# Shaping a minibinder for an Agenet domain-containing protein

The target is an Agenet domain-containing protein, and the chain used here may be just one domain of it.

Target sequence: MTGFEPDTELVSRLSLPSHVVVLVDGRWYRGWLIGREHEETGWTGTVQYEGDDGTERTERLPANRIALPESHRPTERAS

The starting design, a minibinder of 73 residues: SSLGISVEDVRRLRADAFMAYLRGKRTIEALERRAGGRLGEALRRAKRRLRSSKRAVMEELFDLEAEVRAAEQ

Predicted complex (target, then binder):
């Protein structure tokens, strides 16, 4: 059972830039929120992250794909 | 608390370091668009090195935040 609920207002409250995790292609990546826009469908964030191949990407993502780092941990997190 | 710095201070430092990286990266990319050949290749190498330095700094500051957070408990 997964109880995760996205905070769709988080993007509106974070300082820019802020360290975040982003959901892309079913996986969570560490990244940076560097911009935001309020659209009719809700908040959209501009994020920078590194893909699995080390490629740095900048994308606009809806707020439900953006969370605080403590909410989701990448696989190589130290214990 | 009588710490010297807070978790918020470390987070601010991390954000400032990221902004410095982003500015440097954008400057290199602007020059890349104007350069070609061997100059373009040199700028691409500089960009990779800047990114590697950013990763190292971010890891150090992530570790520092964890230390400060633990001390605040």
């Amino acid at each position: 059972m997964t109880g995760f609920e996205p905070d769709t207002e988080l993007v509106s409250r974070l300082s820019l830039p802020s360290h975040v995790v982003v959901l892309v292609d079913g996986r969570w990546y560490r990244g940076w929120l560097i911009g935001r826009e309020h659209e009719e469908t809700g908040w959209t964030g501009t994020v920078q992250y590194e893909g699995d191949d080390g490629t740095e990407r900048t994308e606009r993502l809806p707020a439900n794909r953006i969370a605080l780092p403590e909410s989701h941990r990448p696989t190589e997190r130290a214990s | 608390s009588s710490l010297g710095i807070s978790v918020e201070d470390v987070r601010r430092l991390r954000a400032d370091a990221f902004m410095a990286y982003l500015r440097g990266k954008r400057t290199i990319e602007a020059l890349e668009r104007r350069a070609g050949g061997r100059l373009g290749e040199a700028l691409r190498r500089a960009k990779r090195r800047l990114r590697s330095s950013k990763r190292a700094v971010m890891e150090e500051l992530f570790d520092l935040e964890a230390e400060v957070r633990a001390a605040e408990q």

The site on the target lies mostly on strands, which carry His19, Arg30, Trp32, Ile34, Gln48, Glu50, Gly54 and Glu56. A loop adds Pro17, and a helical stretch adds Pro69 and Glu70. Every structure and binding outcome here is a computer prediction, with nothing measured in an assay. Each variant is made from the best design so far, called the template, and compared with it.

## Phe18 to Ser

What happens when Phe18, in the binder's first helix, becomes serine? The variant comes out behind in the prediction. A large aromatic ring gives way to a small polar group, but neither design is placed reliably on the target, so no contact explains the loss.

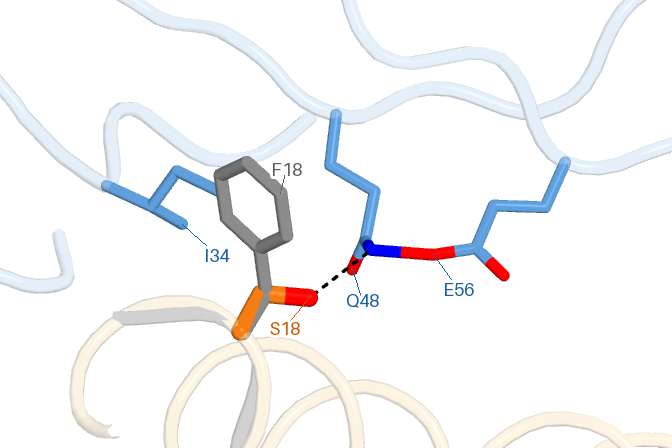
Phe18 to Ser, with the old binder laid onto the new pose, the old side chain gray, the new one orange, and target Ile34, Gln48 and Glu56 blue. Each close-up shows one of several predicted models, with close polar atoms joined by dashes; the text counts only contacts that most of the models share.

## Arg14 to His, Phe18 to Tyr

And if the first helix takes histidine at 14 and tyrosine at 18? The prediction puts this pair behind. Histidine is shorter than arginine and usually neutral, while tyrosine adds a hydroxyl to the ring. With no dependable pose, their effects remain unclear.

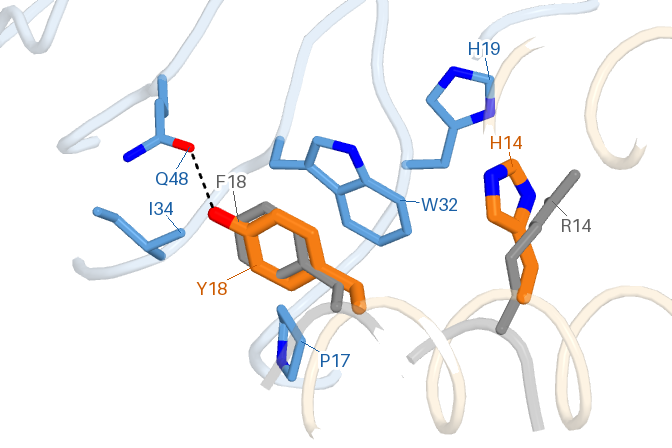
Arg14 to His and Phe18 to Tyr, with target Pro17, His19, Trp32, Ile34 and Gln48.

## Tyr21 to Leu, Arg51 to Thr

How does the binder fare with leucine at 21 in its first helix and threonine at 51 in its second? It falls behind in the prediction. A ring and a positive charge disappear together, and the docking is too uncertain to say which matters.

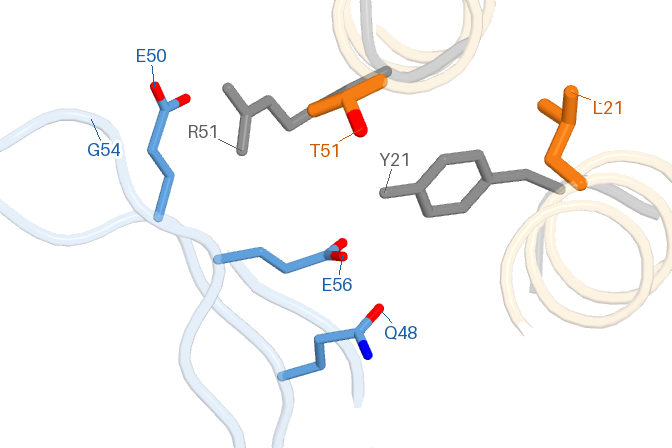
Tyr21 to Leu and Arg51 to Thr, with target Gln48, Glu50, Gly54 and Glu56.

## Phe18 to Ile, Tyr21 to His, Lys25 to Asn

What of isoleucine, histidine and asparagine at 18, 21 and 25, along one face of the first helix? This variant also comes out behind. That face loses aromatic surface and a charge, though no trustworthy contacts link either to the result.

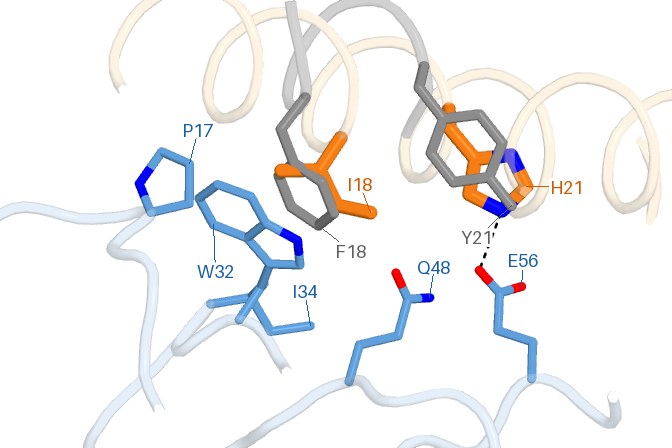
Phe18 to Ile and Tyr21 to His, with target Pro17, Trp32, Ile34, Gln48 and Glu56.

## Phe18 to Arg, Arg51 to Ser, Phe62 to Glu

Suppose binder position 18 takes arginine, while the second helix takes serine at 51 and glutamate at 62? In the prediction, the variant lands behind. Charged groups are harder to bury than phenylalanine rings, but without a settled pose that explanation is a guess.

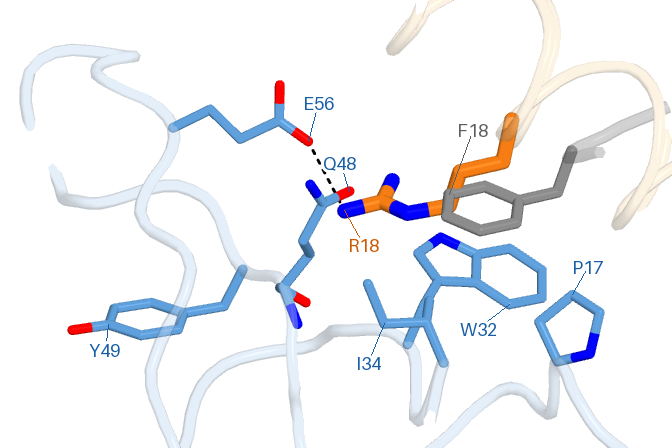
Phe18 to Arg, with target Pro17, Trp32, Ile34, Gln48, Tyr49 and Glu56.

## Phe18 to Tyr, Lys25 to Trp

Where do tyrosine at 18 and tryptophan at 25 leave the binder? They leave it behind the template. The first helix gains aromatic bulk, yet its placement on the target stays unresolved.

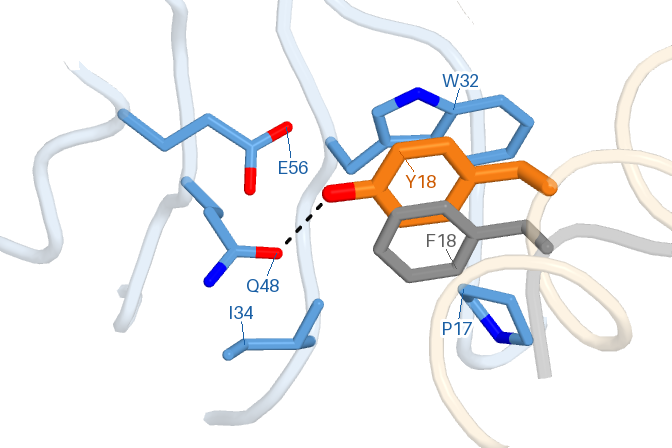
Phe18 to Tyr, with target Pro17, Trp32, Ile34, Gln48 and Glu56.

## Phe18 to Gly, Lys25 to Glu

What if those same positions become glycine and glutamate? The prediction places the variant behind. Glycine tends to loosen helices and glutamate reverses the charge at 25, but there is no reliable interface in which to judge either.

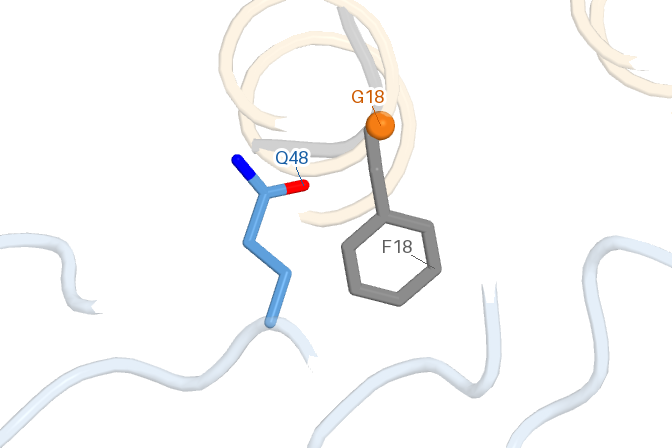
Phe18 to Gly, with the old binder laid onto the new pose and target Gln48 drawn.

## Met19 to Tyr, Lys54 to His

How do tyrosine at 19, in the first helix, and histidine at 54, in the second, compare? Together they come out behind. Two flexible side chains become rings, and the pose remains too doubtful to supply a reason.

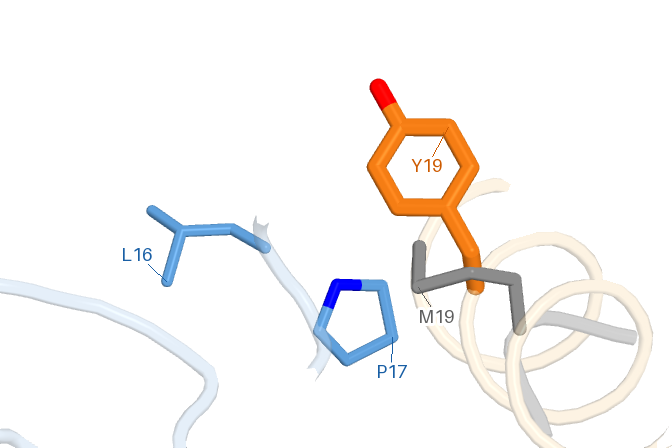
Met19 to Tyr, with target Leu16 and Pro17.

## Phe18 to Asn

What does asparagine alone do at binder position 18? It sets the variant behind in the prediction. As with serine, the loss of a hydrophobic ring may be responsible, though no dependable contacts confirm it.

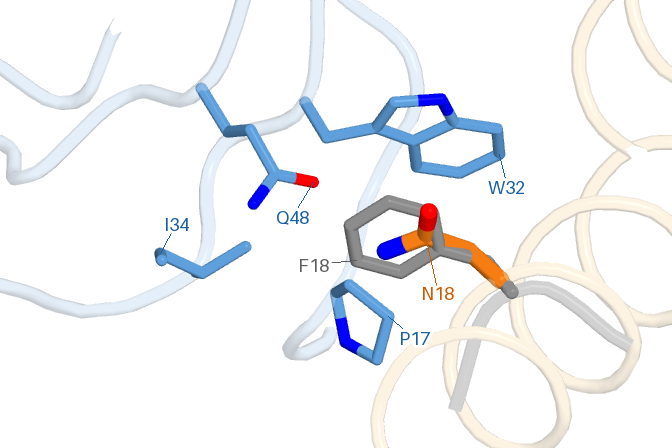
Phe18 to Asn, with target Pro17, Trp32, Ile34 and Gln48.

## Tyr21 to Phe

Does it matter if binder Tyr21 becomes phenylalanine? The variant comes out behind, so the starting design is still the template. Only a hydroxyl is removed, which suggests that this group is useful, although neither uncertain pose identifies its partner.

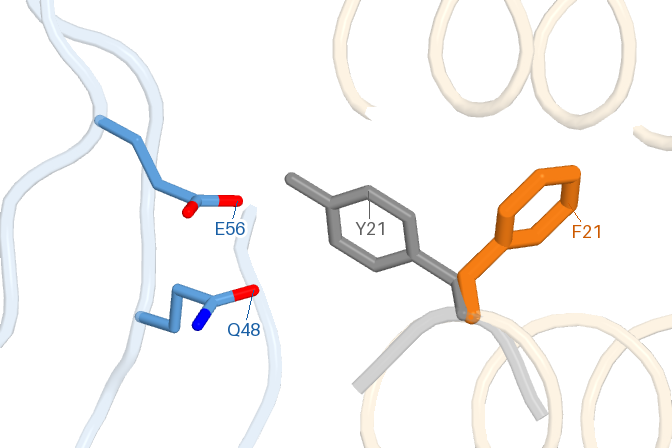
Tyr21 to Phe, with target Gln48 and Glu56.

## Arg14 to Ala

What happens when Arg14, in the first helix, becomes alanine? The variant comes out far ahead in the prediction and becomes the template. The binder now has a well-defined pose, with Ala14 resting against target Trp32.

Because this change is made alone, it earns the credit. A reasonable inference is that the long, charged arginine obstructs a close approach, whereas alanine's methyl group fits against the tryptophan ring and also suits a helix.

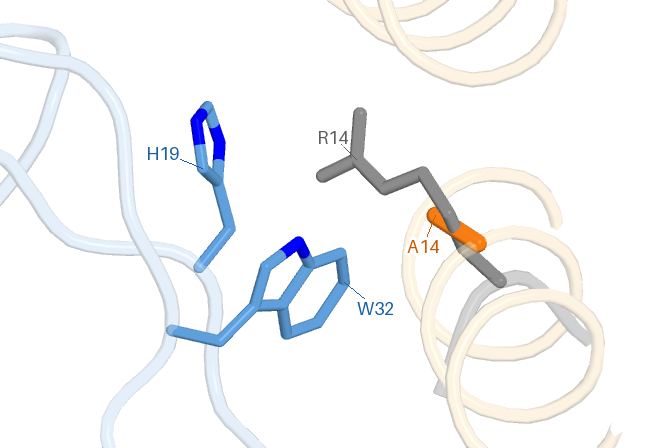
Arg14 to Ala, with target His19 and Trp32.

## Leu22 to Met, Gly24 to Arg, Phe62 to Tyr

What follows from methionine at 22 and arginine at 24 in the first helix, plus tyrosine at 62 in the second? The prediction puts this variant ahead, and all three changes join the template.

Binder position 22 only grazes target Gln48 before and after, and position 24 has no lasting target contact. Phe62 lay against target His19, Arg30 and Trp32; Tyr62 keeps the packing on His19 and Arg30 and hydrogen-bonds to Trp32. Elsewhere, binder Lys54 loses its salt bridge to target Glu50. The new hydrogen bond is a plausible source of the gain, but no variant isolates it.

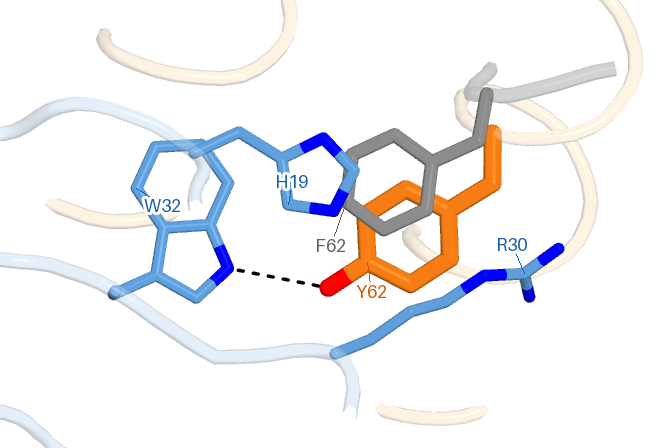
Phe62 to Tyr, with target His19, Arg30 and Trp32.

## Leu39 to Gln, Arg51 to Leu

How does the second helix take to glutamine at 39 and leucine at 51? The variant comes out about level, and the template stands.

Neither residue at 39 steadily engages the target. Leu51 keeps the arginine's packing against target Glu56, but its side chain cannot hydrogen-bond to the backbone of target Gly54. Binder Arg55 picks up that bond and also leans on target Glu50, which may offset the loss.

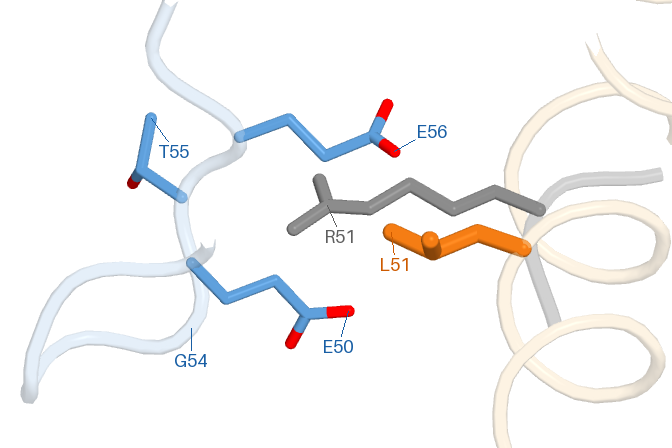
Arg51 to Leu, with target Glu50, Gly54, Thr55 and Glu56.

## Tyr21 to Ile, Lys25 to His, Glu59 to Asp

What about isoleucine at 21 and histidine at 25, with aspartate at 59 in the second helix? This combination comes out far behind in the prediction, and the pose becomes unreliable.

In the template, Tyr21 packs against and hydrogen-bonds to target Glu56, Lys25 forms a salt bridge with that same glutamate, and Glu59 forms one with target Arg30. Isoleucine has no hydroxyl, histidine has little charge and aspartate has less reach. Any of these could contribute.

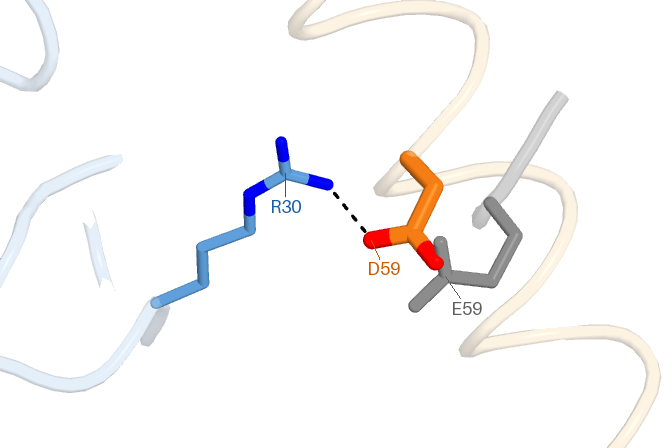
Glu59 to Asp, with target Arg30.

## Phe18 to Val

Where does valine at binder position 18 place the design? The prediction has it far behind, with no clear pose. The template's Phe18 nestles among target Pro17, Trp32, Ile34 and Gln48. Valine is hydrophobic too, but probably too short to span this patch, and its branching suits helices less well. A need for the broad ring would also fit the serine and asparagine results.

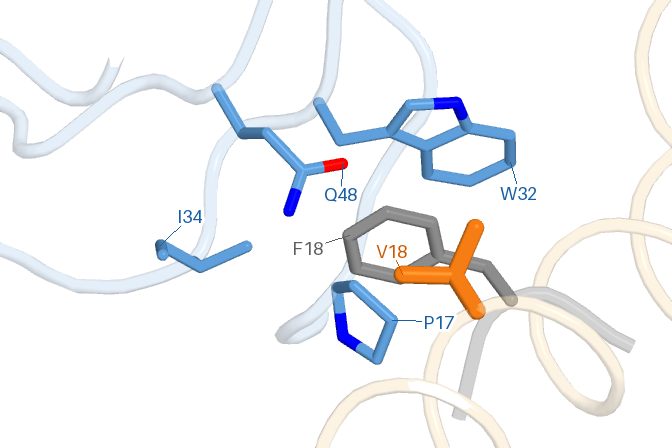
Phe18 to Val, with target Pro17, Trp32, Ile34 and Gln48.

## Lys25 to Met

And if binder Lys25 becomes methionine, similar in length but uncharged? The two designs run about even in the prediction, so lysine stays. Its salt bridge to target Glu56 disappears in the variant, and Met25 finds no steady partner. Binder Arg51 now pairs with Glu56, however, suggesting that another nearby positive charge can do the job.

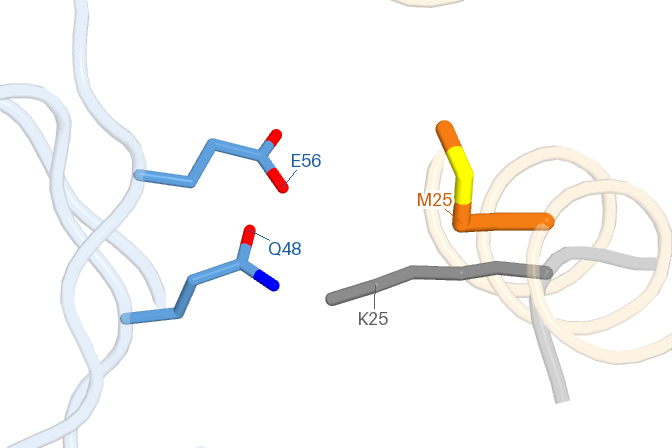
Lys25 to Met, with target Gln48 and Glu56.

## Tyr21 to Gln

What does glutamine do in place of binder Tyr21? It puts the variant far behind in the prediction. Tyrosine gives target Glu56 both packing and a hydrogen bond, while Gln21 holds no consistent contact. Read alongside the phenylalanine result, this suggests that the position needs a hydroxyl held out by a rigid ring, and that polarity alone is insufficient.

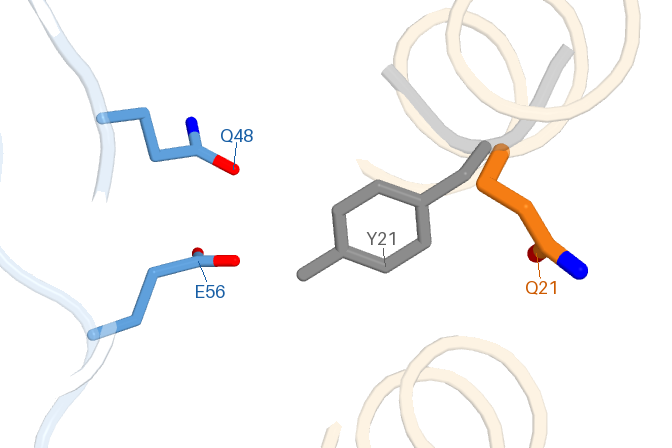
Tyr21 to Gln, with target Gln48 and Glu56.

## Ala14 to Phe, Met19 to Trp, Tyr62 to Trp

How does the binder fare with phenylalanine at 14 and tryptophans at 19 and 62? It comes out far behind the template.

Phe14 extends beyond target Trp32 to Pro17 and His19. Trp19 keeps methionine's contact with target Pro17 and adds packing and a backbone hydrogen bond at Leu16. Trp62 still meets target His19 and Arg30 and reaches Pro69, but loses the hydrogen bond to Trp32. Elsewhere, binder Glu65 trades an unfavorable approach to target Glu70 for a hydrogen bond to His19, while binder Arg11 loses its salt bridge to target Glu70 and binder Arg51 its packing on target Glu56.

New contacts, then, need not mean a better design. The larger rings may shift the helices out of their best fit, though no single change can be blamed.

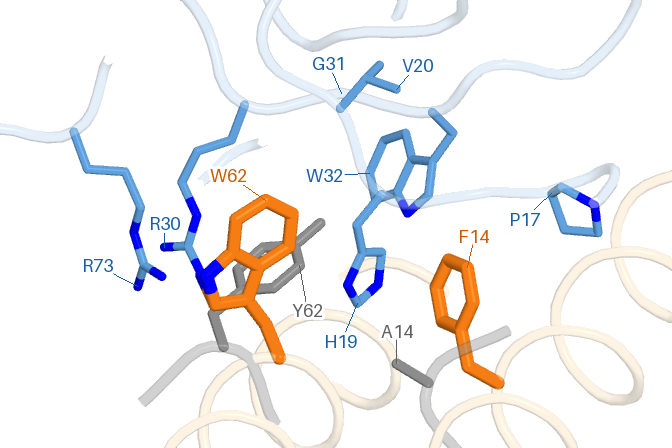
Ala14 to Phe and Tyr62 to Trp, with target residues including Pro17, His19, Arg30 and Trp32.

## Arg51 to Leu, Arg69 to Leu

What happens when Arg51 and Arg69, both in the second helix, become leucines? The variant comes out ahead in the prediction, and both changes are kept.

Leu51 still lies against target Glu56 but gives up the bond to the Gly54 backbone, which binder Arg55 again takes over. Leu69 rests against target Glu70, as the arginine did. Binder Ala15 gains contact with target Trp32, and binder Lys54 regains its salt bridge to target Glu50.

Neither arginine formed a salt bridge in the template, so leucine may supply the useful packing with less flexibility. Since Leu51 came out level when paired with Gln39, Leu69 may make the difference, but it is never tried alone.

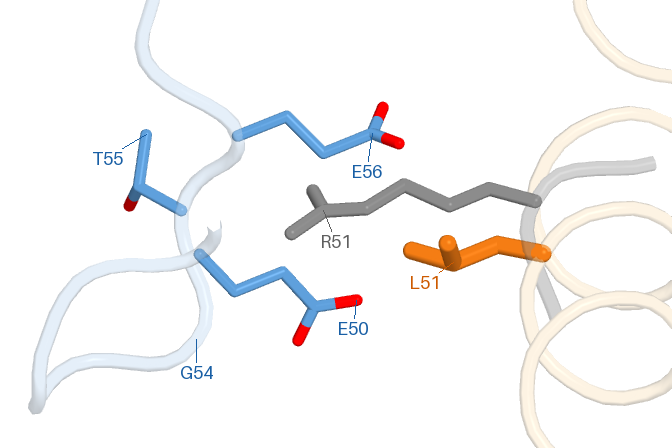
Arg51 to Leu, with target Glu50, Gly54, Thr55 and Glu56.

## The resulting design

The best design overall carries Arg14 to Ala, Leu22 to Met, Gly24 to Arg, Arg51 to Leu, Phe62 to Tyr and Arg69 to Leu. It comes out far ahead of the start, with a confidently predicted interface.

Final sequence: SSLGISVEDVRRLAADAFMAYMRRKRTIEALERRAGGRLGEALRRAKRRLLSSKRAVMEELYDLEAEVLAAEQ

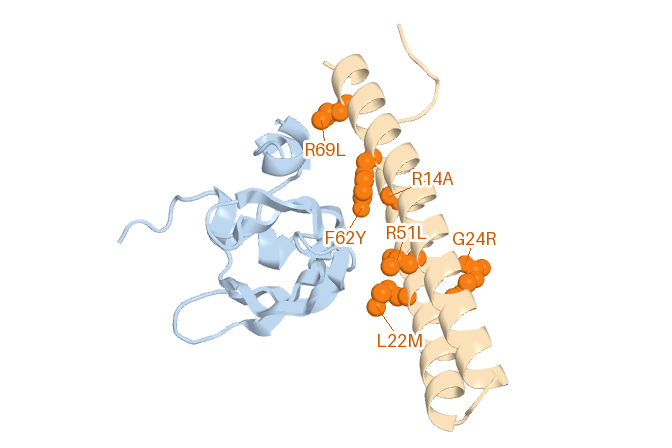
The whole final complex, with the target pale blue, the binder pale orange and the side chains that differ from the start as orange spheres.

## What this target wants from a binder

On the binder's first helix, the predictions favor a small side chain beside a broad hydrophobic ring: Ala14 against target Trp32, and Phe18 across target Pro17, Trp32, Ile34 and Gln48. Binder Ala15 and Met19 extend that packing. Tyrosine is favored at 21, where it both packs against and hydrogen-bonds to target Glu56.

On the second helix, the favored design has Tyr62 against target His19, Arg30 and Trp32, Met58 against Trp32, and leucines at 51 and 69 against target glutamates. The support here is less direct, because these changes come in groups and Met58 is never varied.

Around this core, the modelled interface answers the target's acids with positive charges: binder Arg11 pairs with Glu70, Lys25 with Glu56, Lys54 with Glu50 and Glu56, and Arg55 with Glu50. Lys25 appears replaceable, at least while Arg51 is there to cover for it.

The predictions argue against arginine at 14, small or polar replacements for Phe18, removing the ring or hydroxyl of Tyr21, and loading positions 14, 19 and 62 with larger aromatic side chains all at once.